A lone tryptophan, set on a β-strand beside a loop carrying proline and leucine, is the most distinctive residue of this site on a bacterial DUF402 domain-containing protein. Other aromatic side chains extend the nonpolar surface, and several charged groups accompany them.

The target sequence is: MSSPRSITVKLVKPEKNQVVTYCARVIRATPEYALVRAVWDHPRLDLGYVTFEPGDVFFEHFYADRWYNVFELRSATGMLKGWYCNVTRPAIISSETIISEDLDLDLFVSAERDRVMRLDVEEFEARGLAQRDPHVYAAACAALEELERLAGAGAPPFCV

The starting design, a helical minibinder of 68 residues, is: QLELDADRLLRMLGDHEEFRPIRDLAEAYQRASGEEAVRVAREIKDALKEFFGSSSGFIRSFISRLFR

Folding the sequences together gives this model.
């Protein structure tokens, strides 16, 4: 048996020249799509609408042709807790890295898909992206709307 | 001006010992004013980035919502 493969995830915020880097276990990876696994190894964190517990697992879906990613959150025993979605530029997926440029616009979808919450919309709008780069702004807004549509329909990756 | 929702931060962290340094900073922020409050808020932002720096980037979204 071969050892589980790891990949480096780089989450980039270009306006602040910031990179957050972490390792995750590869479940599937192609140039077009990656599914990776990361474990919450910090104390309980209560976000109000979802709580992270030690041992919670994030199944992270990255797309090279979509302006978002989707982090599927499950308990250590496999109970679905919801989906945390980030609006991003399309991921750049290689054998060694996944690069995802965060646009600071998020969506949380409850496990029953009956609560769909837009997050940080006011902060996103205040950045002035609509004026500076209207193409990226339009793509980010469309991505958020598409995530809401997929969640409401129970379509992949929300079909669990 | 950097403003922190310290009450929300404290509720998120709870009483867990690993969060104690950040909790102490948040409580110091609640006692501070003026330039000192701005400096402590910046310290908290940096401490959160360091503590969660190896975590998924979605935590940065939550952390940013604590500040204005």
């Amino acid at each position: 048996m071969s050892s589980p493969r790891s990949i480096t995830v780089k989450l980039v915020k270009p306006e602040k020249n910031q990179v957050v880097t972490y390792c995750a276990r590869v479940i599937r990876a192609t140039p077009e799509y990656a599914l990776v696994r990361a474990v919450w190894d910090h104390p309980r964190l209560d976000l109000g609408y979802v709580t992270f517990e030690p041992g919670d697992v994030f199944f992270e879906h990255f797309y090279a042709d979509r302006w978002y990613n989707v982090f599927e959150l499950r308990s250590a025993t496999g109970m679905l807790k919801g989906w945390y979605c980030n609006v991003t530029r399309p991921a750049i997926i290689s054998s060694e890295t996944i690069i995802s440029e965060d646009l600071d616009l998020d969506l949380f979808v409850s496990a029953e898909r009956d609560r769909v919450m837009r997050l940080d919309v006011e902060e996103f709008e205040a950045r002035g992206l609509a004026q500076r780069d209207p193409h990226v702004y339009a793509a980010a807004c469309a991505a958020l709307e598409e995530l809401e549509r997929l969640a409401g329909a129970g379509a992949p990756p929300f079909c669990v | 001006q950097l403003e922190l929702d310290a009450d929300r931060l404290l509720r998120m962290l709870g009483d867990h010992e690993e969060f104690r340094p950040i909790r102490d900073l948040a409580e110091a922020y609640q006692r501070a004013s003026g330039e000192e409050a701005v400096r402590v808020a910046r310290e908290i932002k940096d401490a959160l980035k360091e503590f969660f720096g190896s975590s998924s980037g979605f935590i940065r979204s939550f952390i940013s919502r604590l500040f204005r």

Nothing here rests on binding measurements, since every structure and outcome is computed. Each mutant is made from the current lead, initially the starting design, and replaces it only if superior.

## Positions 49 and 60

The first mutant combines K49→Y and R60→A. Binder K49, in helix 3, only grazes target Q18, while R60, in helix 4, rests on target V20. The pair is expected to enhance affinity and gives the current lead. The tyrosine hydrogen-bonds to Q18 and covers Q18 and V20, the alanine still meets V20, and the binder's G57 backbone bonds to target Y22 and E60. Closer seating is plausible, although neither substitution can be credited alone.

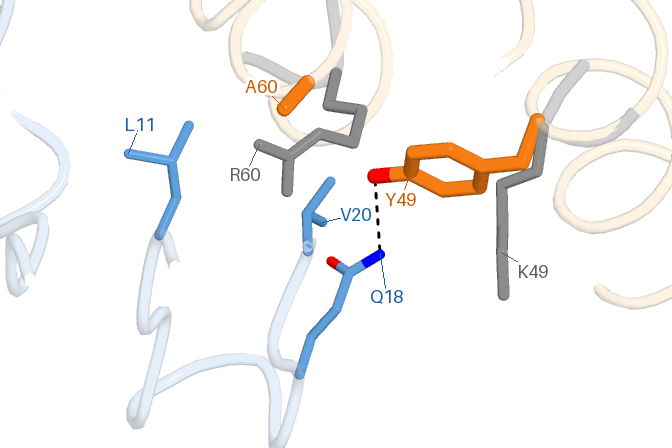
K49→Y and R60→A near target L11, Q18 and V20, with the old binder overlaid on the new pose (old side chains gray, new orange, target residues blue). In every panel, a dashed line is a polar contact in that particular model; the text follows the consensus of the predictions, so the two can differ.

## Position 56

S56→N enlarges a loop residue lying against target F58. Predicted affinity is essentially unchanged, so serine stays. Asparagine also reaches target W40, but a polar amide probably gains little there.

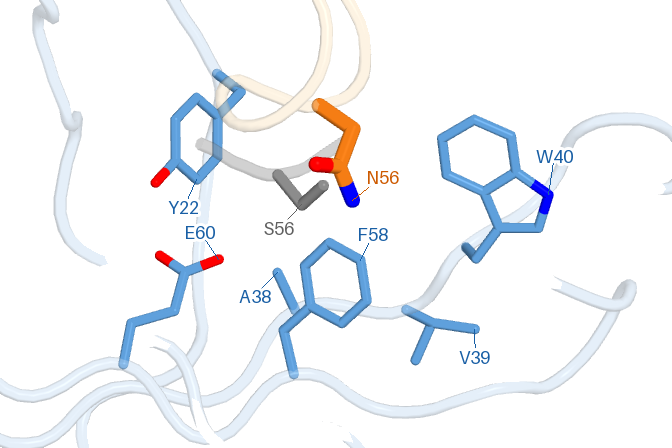
S56→N beside target W40 and F58.

## Positions 61 and 68

S61→Q alters a helix 4 serine hydrogen-bonded to target N86, and R68→K alters a terminal residue with no stable partner. The mutant ties with the current lead. Glutamine bonds to target K13, N86 and D102, while lysine stays free. The added bonds may merely replace bonds to water.

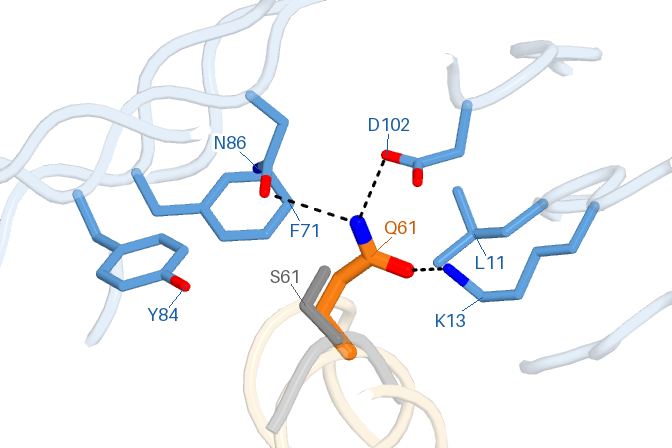
S61→Q among target K13, N86 and D102.

## Position 19

F19→Y adds a hydroxyl to a helix 2 ring resting on target P43 and L45. This mutant is superior by the score and becomes the current lead. Tyrosine keeps both contacts and hydrogen-bonds to the P43 backbone, which apparently outweighs the loss of the bond between binder Y49 and target Q18.

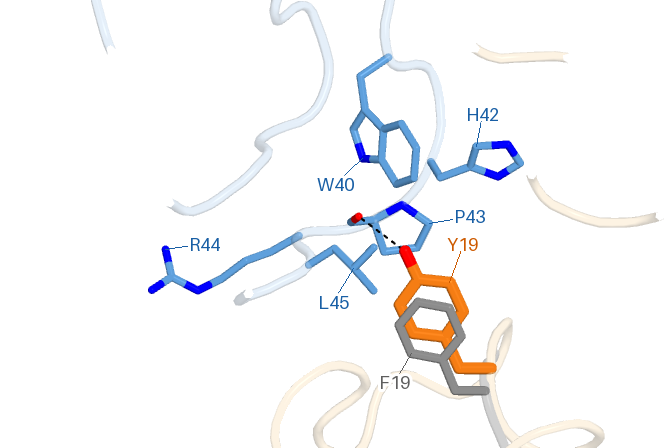
F19→Y against target P43 and L45.

## Position 59

In helix 4, I59→W replaces a residue touching target W40 and F52. No real change in affinity is expected, and isoleucine remains. Tryptophan retains only W40, and gains and losses elsewhere seem to cancel.

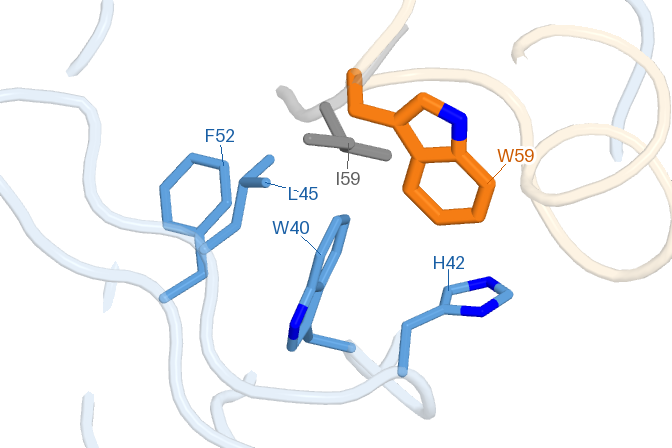
I59→W near target W40 and F52.

## Position 68

R68→S removes the terminal arginine, which in the current lead forms a salt bridge with target E123. The result is level by the score. Serine finds no lasting partner, suggesting that a bridge at the chain's end is worth little.

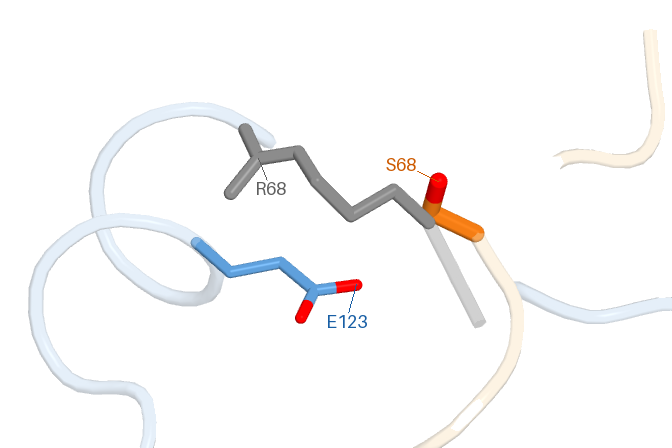
R68→S with target E123.

## Positions 54 and 60

S54→P changes a loop residue brushing target Y22 and C23, and A60→F changes one in faint contact with target L11, K13 and V20. Together they leave predicted affinity about the same and are not kept. Both new rings meet Y22, and phenylalanine also covers V20, but lost backbone bonds to target E60 and K16 may offset this.

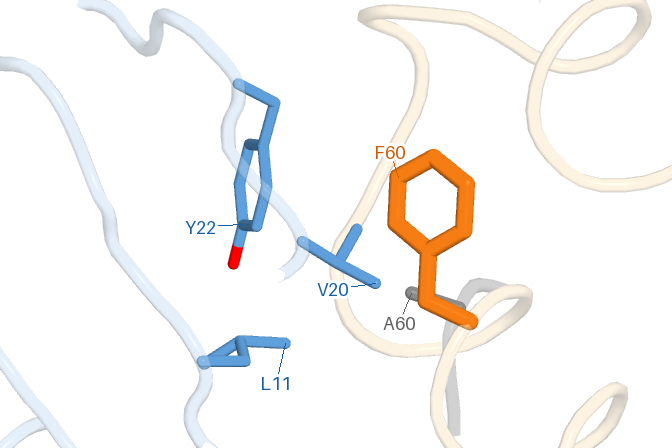
A60→F beside target L11, V20 and Y22.

## Position 62

F62→Y modifies a helix 4 ring that contacts target L47 and Y49. The mutant is neither superior nor inferior by the score. Tyrosine keeps only L47, and its hydroxyl appears to find no useful partner.

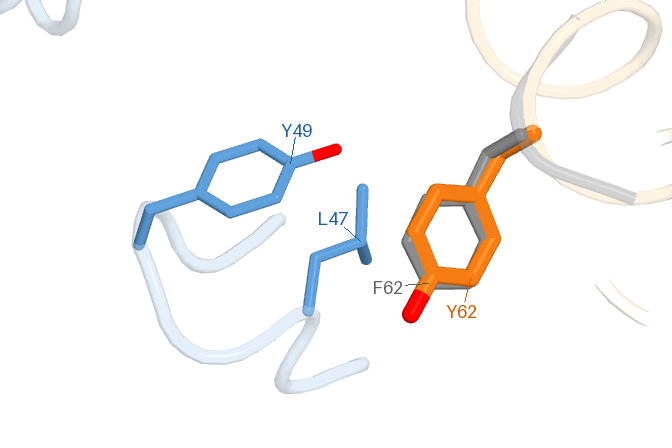
F62→Y near target L47 and Y49.

## Positions 16 and 18

H16→W and E18→W enlarge residues around the start of helix 2. Both originals lie against target P43, and the glutamate hydrogen-bonds to target H42. The combination is expected to reduce affinity sharply and is dropped. Both tryptophans still touch P43, but the H42 bond disappears. Crowding may contribute, since the contacts alone hardly explain so large a loss.

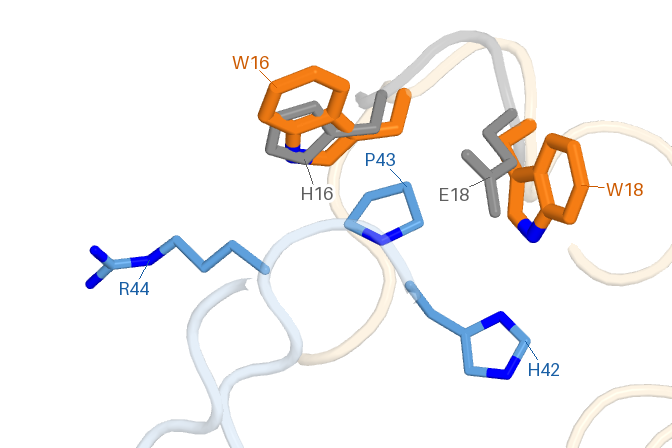
H16→W and E18→W around target H42, P43 and R44.

## Position 19 again

Y19→V removes the ring that covers target P43 and L45 and bonds to the P43 backbone. By the score, this mutant is far inferior. Valine makes no stable contact, and binder G57 and F58 lose their backbone bonds to the target. Given the results with phenylalanine and tyrosine, this position seems to need the reach of a ring.

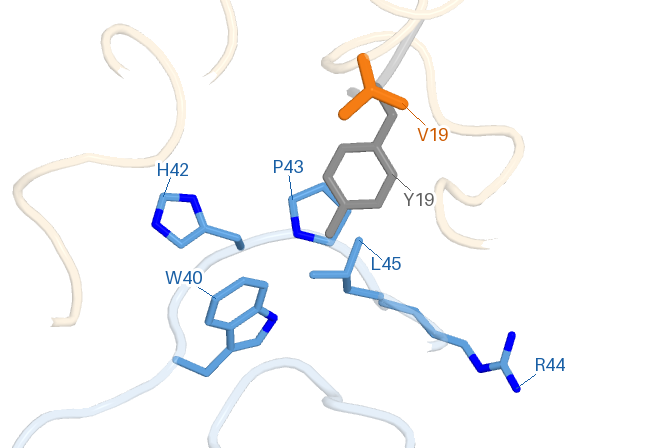
Y19→V opposite target P43 and L45.

## Position 61

S61→K puts a charge where serine touches target Y84 and bonds to N86. Expected affinity holds steady, and serine is retained. Lysine forms salt bridges with target D102 and D106, but repulsion from nearby target K13 and lost backbone bonds at binder G57 may cancel the benefit.

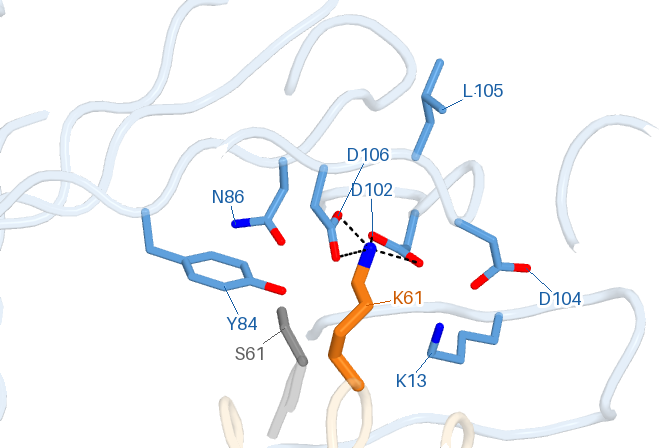
S61→K among target K13, D102 and D106.

## Positions 12 and 52

This mutant carries M12→Y and F52→L. Binder M12, in helix 1, lies along target L45, D46 and L47, sharing a backbone hydrogen bond with D46. Binder F52, in helix 3, meets target W40, H42 and L45. The pair is inferior by the score. Tyrosine keeps only L47 and leucine only H42, so either could loosen the hold on this loop.

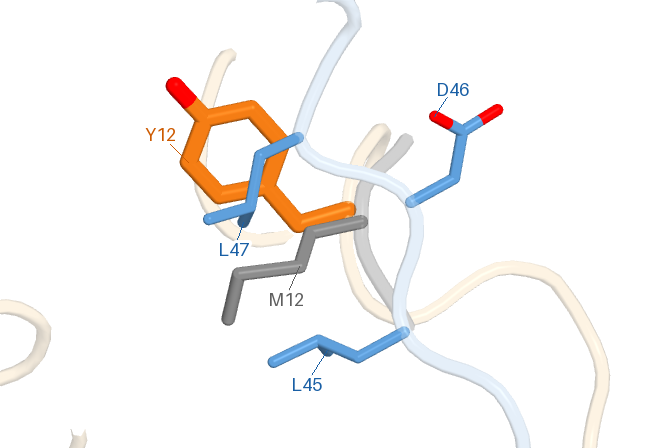
M12→Y along target L45, D46 and L47.

## Positions 49 and 53

Y49→M replaces the binder ring covering target Q18 and V20, and G53→P replaces a loop glycine skimming target V20 and Y22. These substitutions are expected to reduce affinity. Methionine holds only V20, proline scarcely reaches target T21, and a backbone bond to target E60 is lost. Thinner packing or a stiffer loop could be responsible.

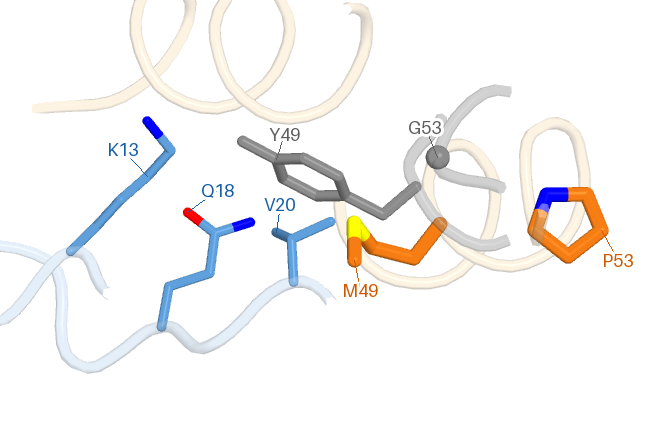
Y49→M and G53→P with target K13, Q18 and V20.

## Positions 11 and 62

R11→H alters a helix 1 residue grazing target D46, while F62→W enlarges the ring on target L47 and Y49. The mutant is comparable by the score and is not adopted. Histidine has no steady partner, and tryptophan lies on target L45 and L47, apparently trading one nonpolar contact for another.

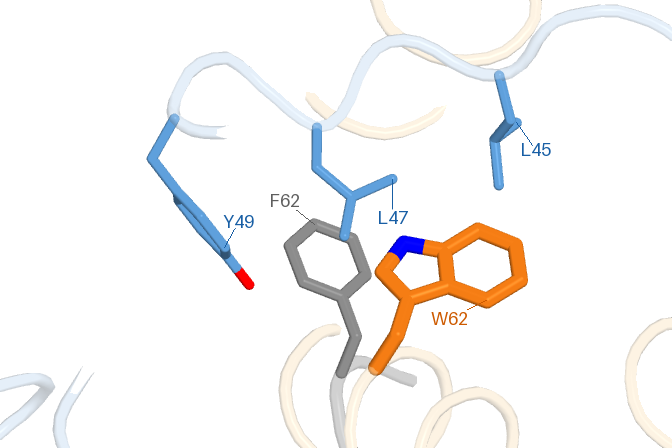
F62→W near target L45, L47 and Y49.

## Position 65

R65→N shortens a helix 4 arginine that touches target L119 and forms a salt bridge with D120. Predicted affinity hardly moves, so arginine stays. Asparagine hydrogen-bonds to target Y84, D106 and D120, which plausibly compensates for the bridge.

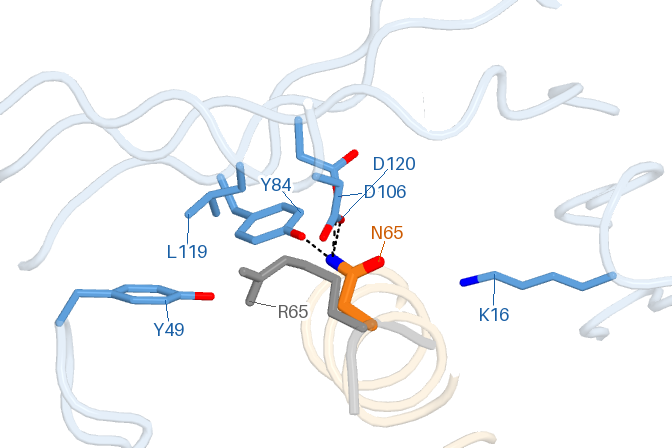
R65→N among target Y84, D106 and D120.

## Positions 8 and 45

R8→H replaces a helix 1 arginine bonded to the backbone of target L47, and K45→A trims a helix 3 lysine lightly touching target K16 and Q18. The mutant proves inferior by the score. Histidine only brushes L47, and alanine makes no stable contact. The lost hydrogen bond is a likely cause, though the two effects are not separated.

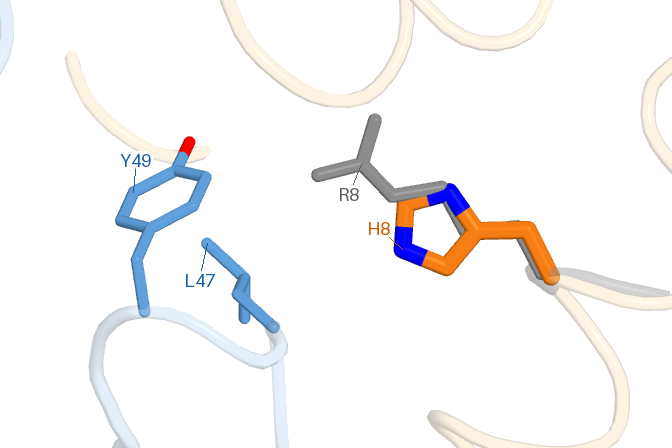
R8→H beside target L47 and Y49.

## Position 58

F58→L changes the helix 4 residue nestled among target L47, F52, F58, F71, L73 and Y84, with its backbone bonded to target E60. The substitution is expected to enhance affinity and joins the current lead. Leucine gives up L47 and the E60 bond but keeps the other partners, while the binder gains contacts with target Q18, Y22 and W40. A smaller nonpolar side chain may let its neighbours settle closer.

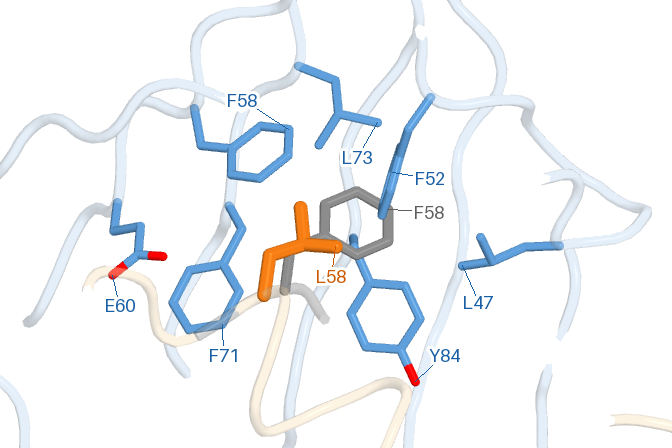
Binder F58→L among target F52, F58, F71, L73 and Y84.

## Positions 65 and 67

R65→N now accompanies F67→Q. The arginine touches target L119 and pairs with D120, while the backbone of binder F67 bonds to target K16. A large reduction in affinity is expected, and the current lead stands. Asparagine bonds to target Y84 and D120, glutamine touches K16 without the backbone bond, and contacts with target Y22 and L45 are lost elsewhere. Because R65→N alone is neutral in the previous lead, suspicion falls on F67→Q, which may disturb the binder's tail.

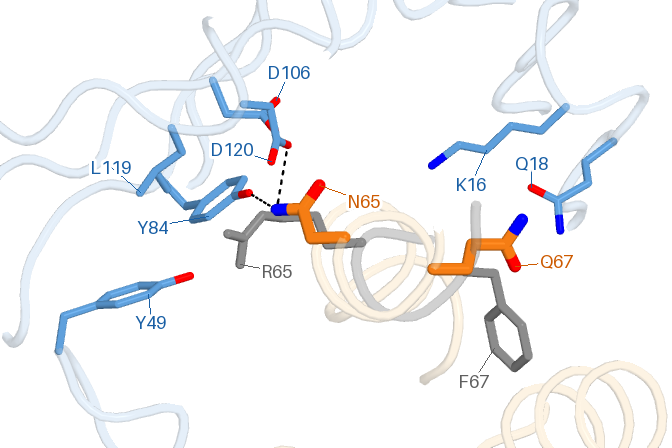
R65→N and F67→Q with target K16, Y84 and D120.

## Positions 44 and 62

I44→T changes a helix 3 residue without a stable target contact, and F62→V shrinks one now touching target W40, L45, L47 and F52. Superior by the score, this mutant becomes the current lead. Threonine stays off the interface, valine retains target L47 and F52, and binder K45 gains a bond to the target K16 backbone, although bonds to target Q18 and H42 lapse. These contacts do not clearly explain the gain or assign it to either substitution.

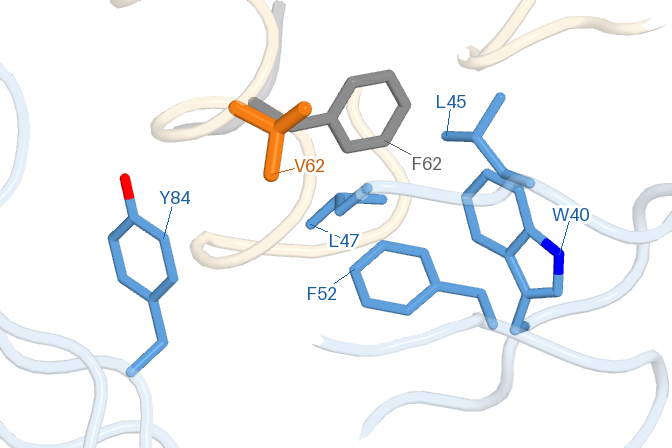
F62→V near target W40, L45, L47 and F52.

## The resulting design

The best design carries F19→Y, I44→T, K49→Y, F58→L, R60→A and F62→V. It is far superior to the start by the score, and its interface is predicted with confidence.

Its sequence is: QLELDADRLLRMLGDHEEYRPIRDLAEAYQRASGEEAVRVARETKDALYEFFGSSSGLIASVISRLFR

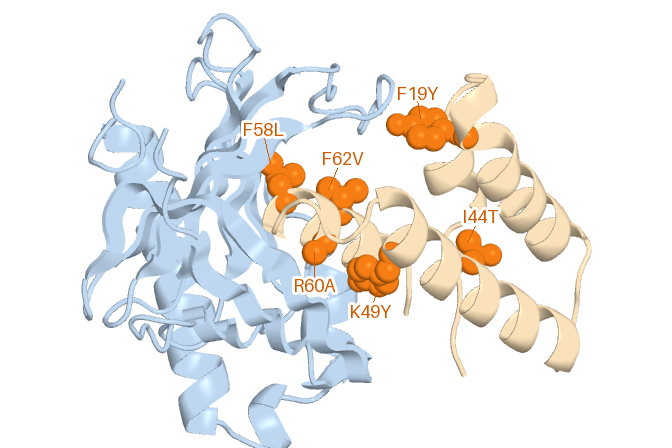
The final complex, with the target pale blue, the binder pale orange and side chains that differ from the start as orange spheres.

The predictions favor a binder that holds both the target's H42–L47 loop and its nonpolar strand surface. At the loop, they favor tyrosine at binder position 19, which combines packing with a bond to the target backbone, supported by binder M12 and F52. In the target's aromatic pocket, leucine is preferred to phenylalanine at binder position 58, with nonpolar I59 and V62 nearby. Binder Y49 and A60 are favored as a pair over target Q18 and V20, and V62 is favored in company with T44. Binder positions 61 and 65 accept different polar side chains, with no predicted reward for extra bonds.

The predictions argue against valine at binder position 19, paired tryptophans at 16 and 18, and probably glutamine at 67. They also disfavor the paired substitutions at 12 and 52, 49 and 53, and 8 and 45, each of which gives up packing or a hydrogen bond.